Scientist: The target is the C-terminal domain-containing protein of an L-amino acid ligase type from Paenibacillus larvae: MGEDFDLRPTKKRGACIRFLLAEKGGTVRQWMGTENVMNIPGVVHFGFDKQVGDTVVMPPEKFMDFRLCYVIVEGDDTDDAILKAEQALANVRCMIE

The starting binder is a nanobody: QVQLQESGGGLVQAGGSLRLSCAASGSFRSILFGGWYRQAPGKQRELVAHSTDTGRTFYADSVKGRFTISRDNAKNTVYLQMNSLKPEDTAVYYCNADVLLEDIRESDYWGQGTQVTVSS

The two are predicted to dock like this:
Amino acid sequence: MGEDFDLRPTKKRGACIRFLLAEKGGTVRQWMGTENVMNIPGVVHFGFDKQVGDTVVMPPEKFMDFRLCYVIVEGDDTDDAILKAEQALANVRCMIE
Amino acid sequence: QVQLQESGGGLVQAGGSLRLSCAASGSFRSILFGGWYRQAPGKQRELVAHSTDTGRTFYADSVKGRFTISRDNAKNTVYLQMNSLKPEDTAVYYCNADVLLEDIRESDYWGQGTQVTVSS
Repeated sequence: MGEDFDLRPTKKRGACIRFLLAEKGGTVRQWMGTENVMNIPGVVHFGFDKQVGDTVVMPPEKFMDFRLCYVIVEGDDTDDAILKAEQALANVRCMIE
Repeated sequence: QVQLQESGGGLVQAGGSLRLSCAASGSFRSILFGGWYRQAPGKQRELVAHSTDTGRTFYADSVKGRFTISRDNAKNTVYLQMNSLKPEDTAVYYCNADVLLEDIRESDYWGQGTQVTVSS
């Protein structure tokens, strides 16, 4: 959670990072729904933690290995940034077998 | 620019409880605490508890039911409540977090660690 300030004319007030998390382990076979992520207002970065062919291991066996991709989003406040991040990832799918 | 500081460690008898804290300070836009790790002498650092950005939690089998991770977003602090402590819980405990910096760069940070010693 970042700091909340009154928006001044030159600064954004809210930001967040949000991950798409795997629900099971396996091998990544396909990414779908990634094309519109950067079109969601406020999204400043979209990054992949996994590529096709990578393995995914669930906690508690490995820490952090089930993170698939992420967005960094700015908004009017923290809640706005979170909502936009959820919208950006809503149709992103990662097929794992 | 960003520092994570663990506290709350110490010496406790088996069966006792401790609450660890990890507070973030410095200049950042947001922070996402990942969780708690521990390392005993001569052993690899291991995951103890993890919390996701949506609040889902995961625990190592050895601590499940005894330890609870939680956080206070207003204070930029993550906690580990440790109950029913055992001598095998003796270790240095570390927290980590993903930090979104002022220039919208993401970085992974680790604390310096706090010693927990459980005597029999």

How does it sit?

Colleague: Numbering each chain sequentially, CDR1 and CDR3 lie against target strands carrying Ala15, Ile17, Phe19 and Ile72. CDR2 and the framework meet a target loop bearing Phe63 and Phe66, while binder Asp98 pairs with target Arg67. All these structures and outcomes are unverified model predictions, not measurements.

Scientist: I'm worried that mutating binder Gly34 to Met in CDR1 might hurt binding. Should I be?

Colleague: Yes, binding is predicted to worsen. Glycine has no steady target contact, and the variant has no reliable pose, so contacts don't explain it. Perhaps there is little room here.

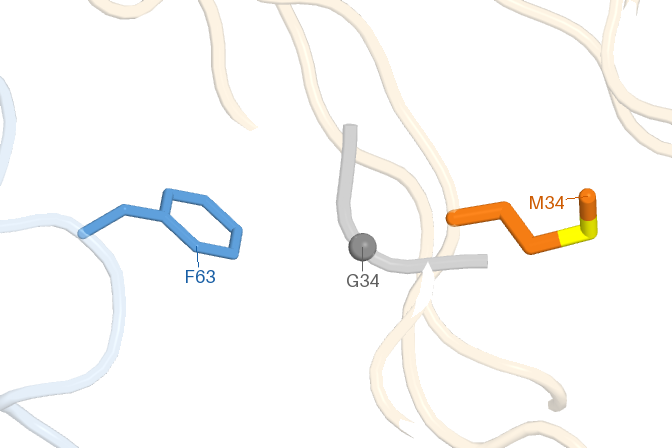
Gly34 to Met near target Phe63, with the old side chain gray, the new one orange and target residues blue. Dashes in these pictures mark polar contacts in a single prediction; the description keeps to bonds found in a majority of the models.

Scientist: With Asp98 to Glu in CDR3, would you call the binder stronger or weaker?

Colleague: Stronger, by prediction. The longer acid keeps the salt bridge to target Arg67 and also reaches Phe19, which may help, though binder Tyr37 loses target Phe63. This becomes the working design.

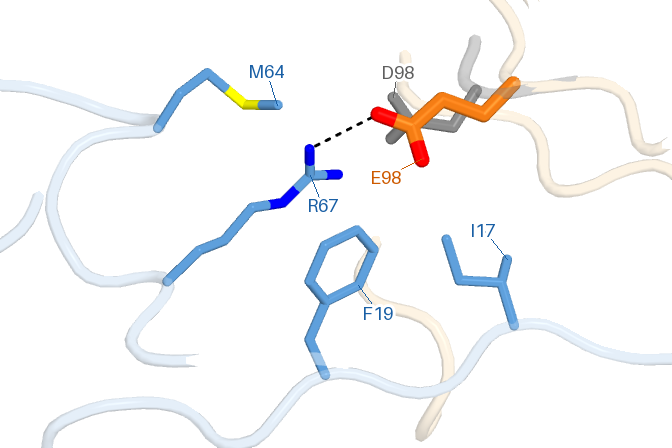
Asp98 to Glu with target Ile17, Phe19, Met64 and Arg67.

Scientist: If it also carried Leu32 to Thr in CDR1 and Leu100 to Phe in CDR3, would binding strengthen?

Colleague: Yes, it's expected to, and both carry forward. Thr32 keeps target Phe19 but releases Ile17, which Phe100 adds to its contacts with Ala15, Cys16 and Ile72. Binder Phe33 gains target Phe19, Leu21 and Met64, while binder Arg29 and Asp53 lose salt bridges. This variant alone can't apportion credit.

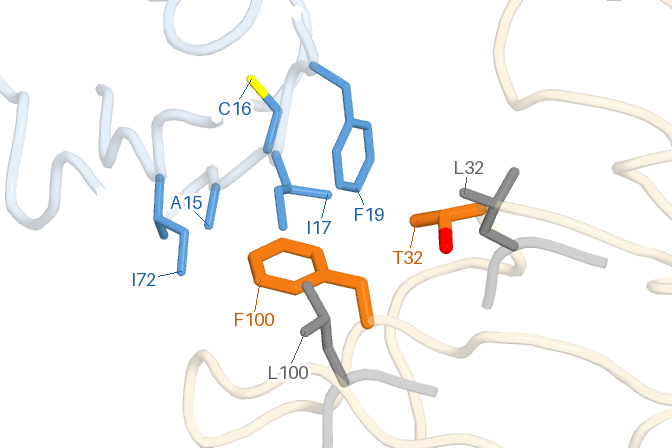
Leu32 to Thr and Leu100 to Phe with target Ala15, Cys16, Ile17, Phe19 and Ile72, the old binder laid onto the new pose.

Scientist: Does returning just Phe100 to Leu make the association less stable?

Colleague: Yes, far less stable in the model. With leucine, no dependable pose emerges. The broad ring probably covers the target's hydrophobic strands in a way the smaller side chain can't, so Phe100 stays.

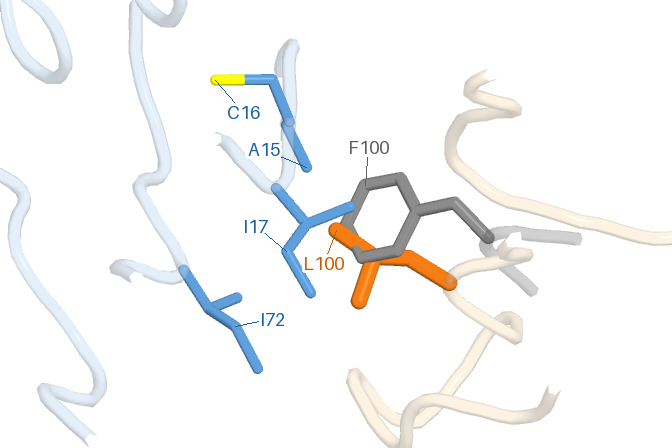
Phe100 to Leu with target Ala15, Cys16, Ile17 and Ile72.

Scientist: Should I prioritize Phe58 to Gln in CDR2 with Phe100 to Ile?

Colleague: No, predicted binding falls sharply. Phe58 rests against target Pro59 and Phe66, and Phe100 against the strands. With both rings gone the pose is uncertain, and either loss could be responsible.

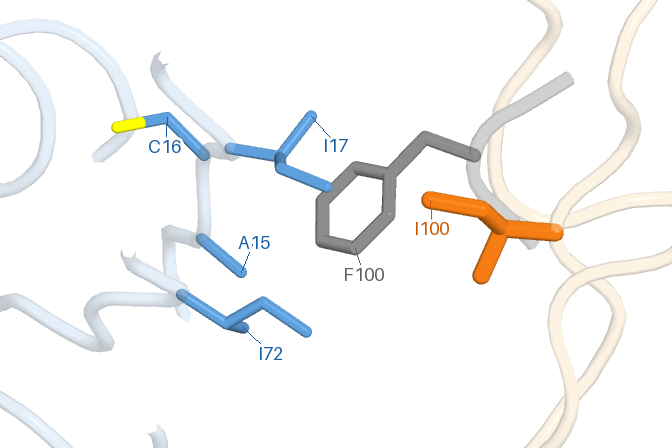
Phe100 to Ile with target Ala15, Cys16, Ile17 and Ile72, the variant laid onto the earlier pose.

Scientist: Should I worry about His50 to Met in CDR2 with Glu102 to Gly in CDR3?

Colleague: No, they should enhance binding, according to the model. Met50 keeps target Phe63 and Phe66 and adds Met64, plausibly because a flexible, nonpolar chain suits that loop. Gly102 gives up a salt bridge to target Lys12, and binder Asp53 gains a hydrogen bond to target Phe19's backbone. Both mutations join the working design.

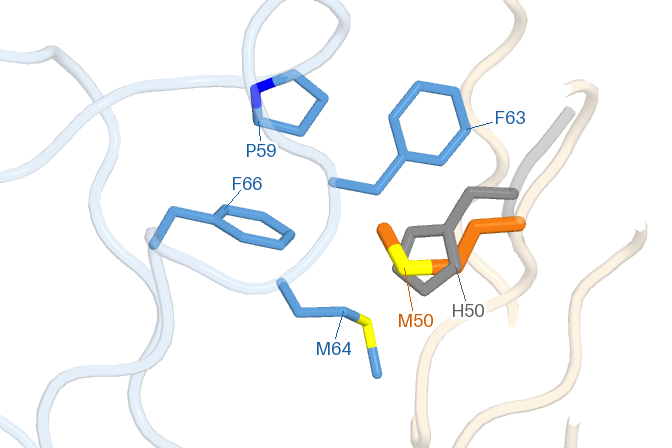
His50 to Met with target Pro59, Phe63, Met64 and Phe66.

Scientist: Stronger or weaker with Tyr59 to Lys in CDR2 and Glu98 back to Asp?

Colleague: Stronger, as modelled, so both are kept. Binder position 59 only grazes target Pro60 and Phe63 either way, and both acids pair with target Arg67. The contacts don't explain the gain.

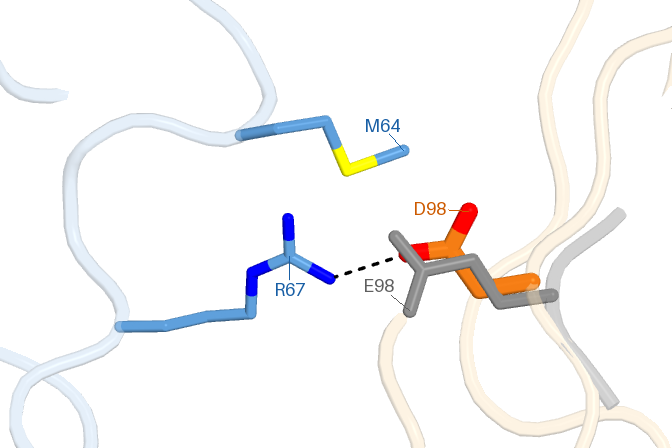
Glu98 to Asp with target Met64 and Arg67.

Scientist: Would Phe33 to Lys in CDR1 with Asp53 to Met in CDR2 strengthen binding?

Colleague: No, it's predicted to weaken greatly. Phe33 nestles among target Phe19, Leu21, Met64 and Arg67, and Asp53 bonds to Phe19's backbone. The variant has no trustworthy pose. A positive charge in that greasy site could be costly, as could losing the hydrogen bond.

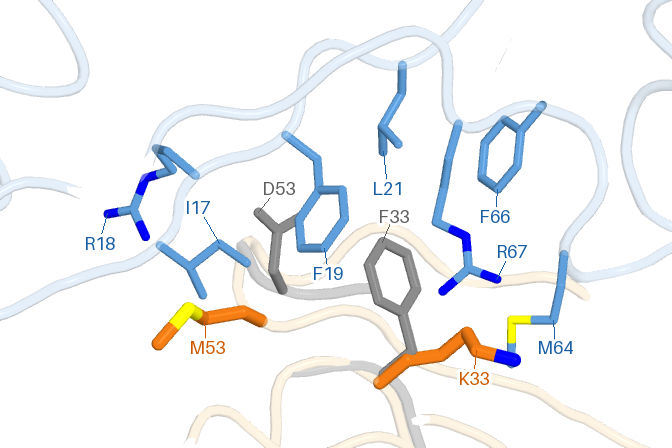
Phe33 to Lys and Asp53 to Met with target Ile17, Arg18, Phe19, Leu21, Met64, Phe66 and Arg67, the variant laid onto the earlier pose.

Scientist: Does restoring Thr32 to Leu destabilize the association?

Colleague: Yes, computed stability drops. Leucine regains target Ile17, but binder Asp53 loses its backbone hydrogen bond and binder Thr54 loses target Arg18. The extra bulk may nudge CDR2 out of place, so Thr32 stays.

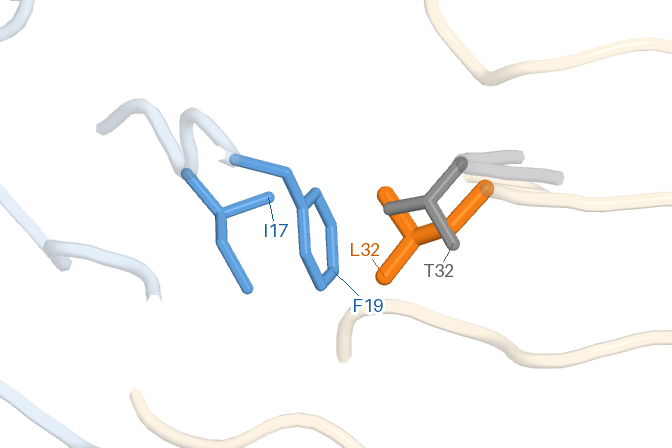
Thr32 to Leu with target Ile17 and Phe19.

Scientist: Is Phe33 to Trp worth prioritizing?

Colleague: No, expected binding falls steeply. Tryptophan keeps phenylalanine's partners and adds target Phe66, but binder Thr32 loses target Phe19. The larger ring may crowd the site despite touching more of it.

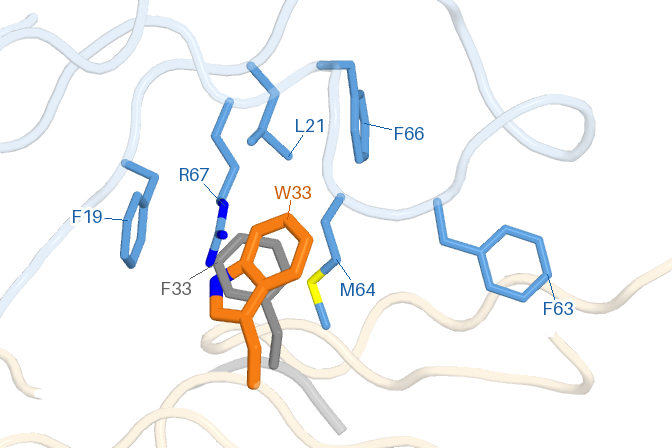
Phe33 to Trp with target Phe19, Leu21, Phe63, Met64, Phe66 and Arg67.

Scientist: Might Asp53 to Trp with Phe100 to Ile wreck binding?

Colleague: Yes, the prediction is much worse. Trp53 trades the backbone hydrogen bond for contact with target Arg18 and Glu86. Ile100 holds only target Ile17 and Ile72, and binder Phe33 loses Phe19, Leu21 and Met64 on the target. New polar contacts from binder Arg29 and Ser30 apparently can't compensate.

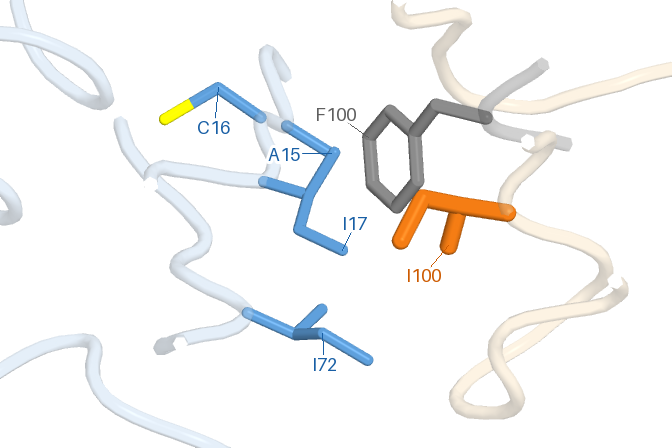
Phe100 to Ile with target Ala15, Cys16, Ile17 and Ile72.

Scientist: Would Arg29 to Tyr in CDR1 with Met50 to His give a stronger or weaker binder?

Colleague: Much weaker, the model suggests. Tyr29 keeps target Ala15 and adds a hydrogen bond to Arg13's backbone, but His50 retains only Phe66 of the target loop. That lost packing may matter, though neither mutation is isolated.

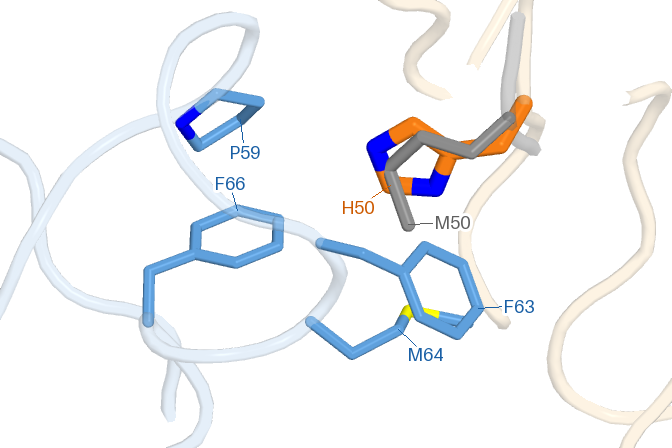
Met50 to His with target Pro59, Phe63, Met64 and Phe66.

Scientist: If the binder carried Met50 to His with Gly102 to Glu, would binding strengthen?

Colleague: No, it's expected to weaken. His50 touches just target Phe63, while Glu102 skims target Ala15 without recovering its salt bridge. This again fits methionine suiting the loop, without separating the two mutations.

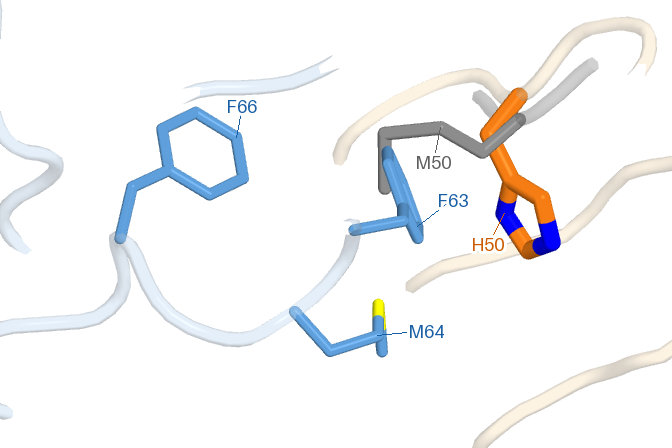
Met50 to His with target Phe63, Met64 and Phe66.

Scientist: Does Arg29 to Thr with Ile104 to Trp in CDR3 make the complex less stable?

Colleague: Yes, in the prediction. The shorter Thr29 loses target Ala15, and Trp104, like isoleucine, only brushes target Ile72. The added bulk seems to buy nothing.

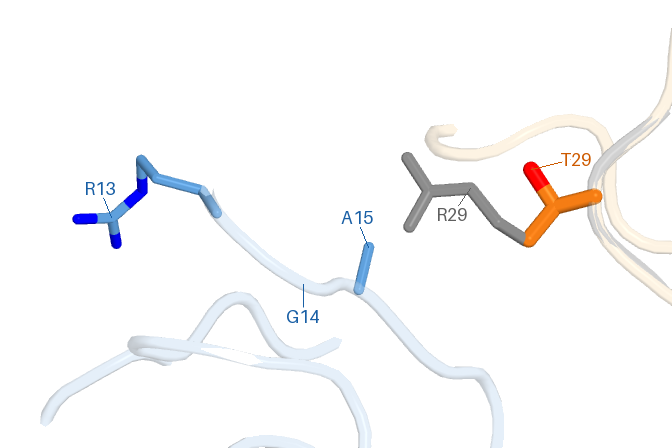
Arg29 to Thr with target Arg13, Gly14 and Ala15.

Scientist: Should I prioritize Phe33 to Met?

Colleague: No, modelled binding declines. Methionine keeps target Phe19, Met64 and Arg67 but misses Leu21, and binder Asp53 stops packing against target Phe19. Together with tryptophan, that suggests a site sized for phenylalanine.

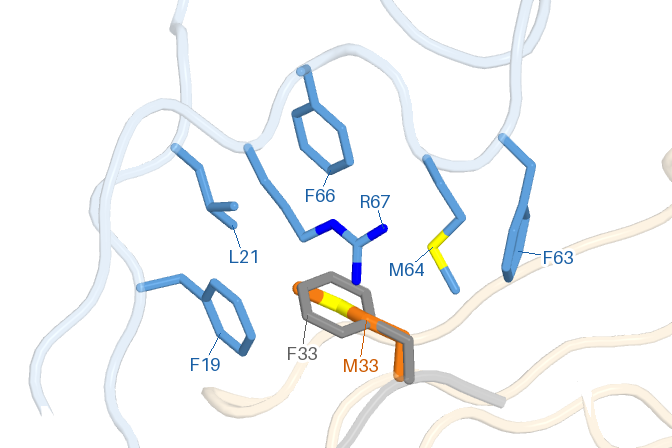
Phe33 to Met with target Phe19, Leu21, Phe63, Met64, Phe66 and Arg67.

Scientist: Should Thr32 to Leu with Arg105 to Lys in CDR3 worry me?

Colleague: Yes, binding is predicted to suffer badly. Lys105 still lies against target Ile17, Phe19 and Tyr70, near the like-charged Arg67, but lacks arginine's salt bridge to Asp49. Leu32 again touches target Ile17 while CDR2 contacts slip. Leucine alone costs less, so lysine probably adds to the damage.

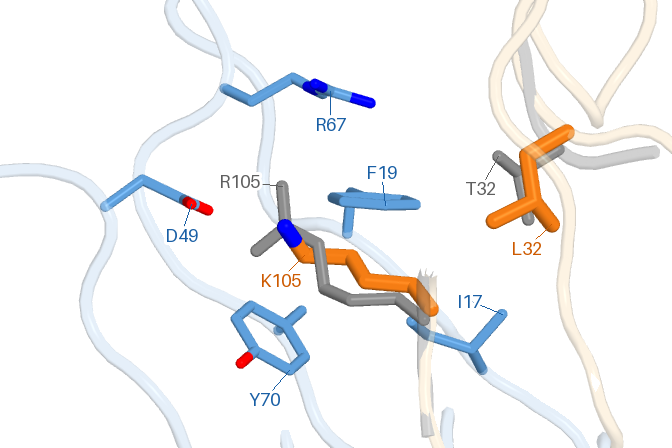
Thr32 to Leu and Arg105 to Lys with target Ile17, Phe19, Asp49, Arg67 and Tyr70.

Scientist: Stronger or weaker with Phe58 to Leu and Arg105 to Met?

Colleague: Weaker, by prediction. Leu58 keeps target Pro59 and Phe66. Met105 removes the like charge beside target Arg67, but loses Tyr70 and the Asp49 bridge, which may outweigh that relief. The smaller Leu58 could contribute too.

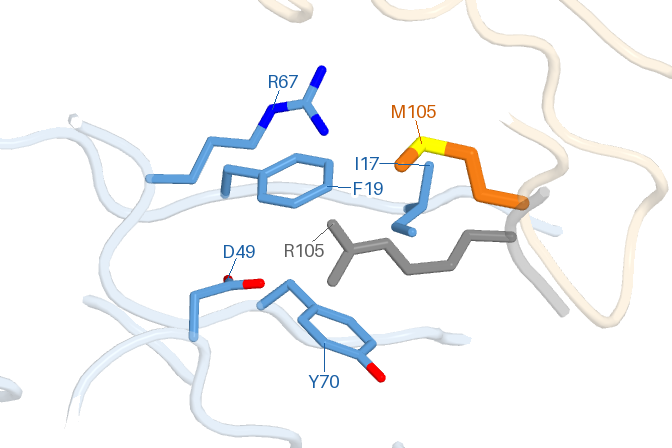
Arg105 to Met with target Ile17, Phe19, Asp49, Arg67 and Tyr70.

Scientist: Would Thr52 to Tyr in CDR2 with Phe58 to Val strengthen binding?

Colleague: No, it's expected to weaken considerably. Tyr52 leaves target Leu21 for Phe63 and Phe66, bonding to Phe63's backbone, while Val58 keeps Pro59 but swaps Phe66 for Phe63. Binder Phe33 and Met50 each lose a partner, suggesting disrupted packing.

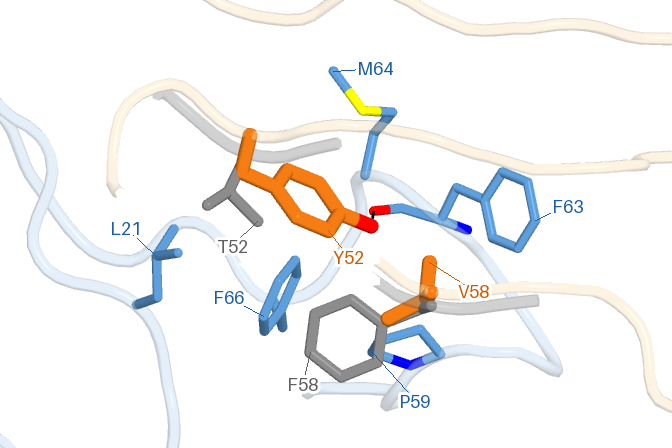
Thr52 to Tyr and Phe58 to Val with target Leu21, Pro59, Phe63, Met64 and Phe66.

Scientist: Which design is best overall?

Colleague: The working design, carrying Leu32 to Thr, His50 to Met, Tyr59 to Lys, Leu100 to Phe and Glu102 to Gly. It has a confidently modelled interface and far better predicted binding than the start: QVQLQESGGGLVQAGGSLRLSCAASGSFRSITFGGWYRQAPGKQRELVAMSTDTGRTFKADSVKGRFTISRDNAKNTVYLQMNSLKPEDTAVYYCNADVFLGDIRESDYWGQGTQVTVSS

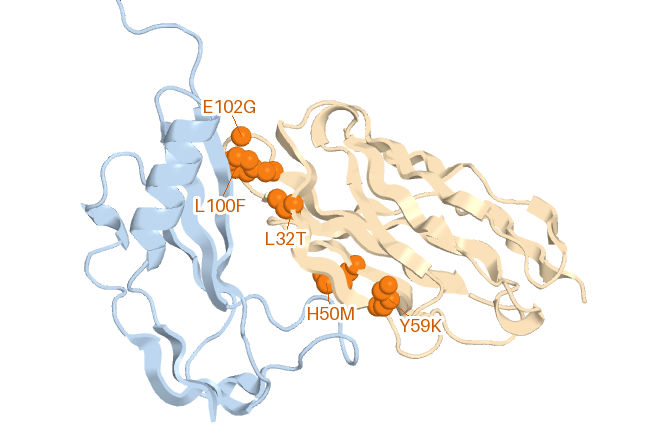
The final complex, with the target pale blue, the binder pale orange and side chains differing from the start as orange spheres.

Scientist: So what does this target want?

Colleague: The predictions favor closely fitted hydrophobic packing. The clearest cases are binder Phe100 across the target's Ala15, Cys16, Ile17 and Ile72, and binder Phe33 among its Phe19, Leu21, Met64 and Arg67, with a compact threonine at binder position 32.

Evidence from paired mutations also favors the binder's flexible Met50 and aromatic Phe58 against the target loop around Phe66, and its small Thr52 beside target Leu21. The favored polar anchors are binder Asp53 at target Phe19's backbone, an acid at binder position 98 facing target Arg67, and binder Arg105 reaching target Asp49.

On the binder, the predictions argue against shrinking position 100, resizing 33, or adding bulk at 32 or 34. They also caution against buying a new contact at the expense of neighboring ones.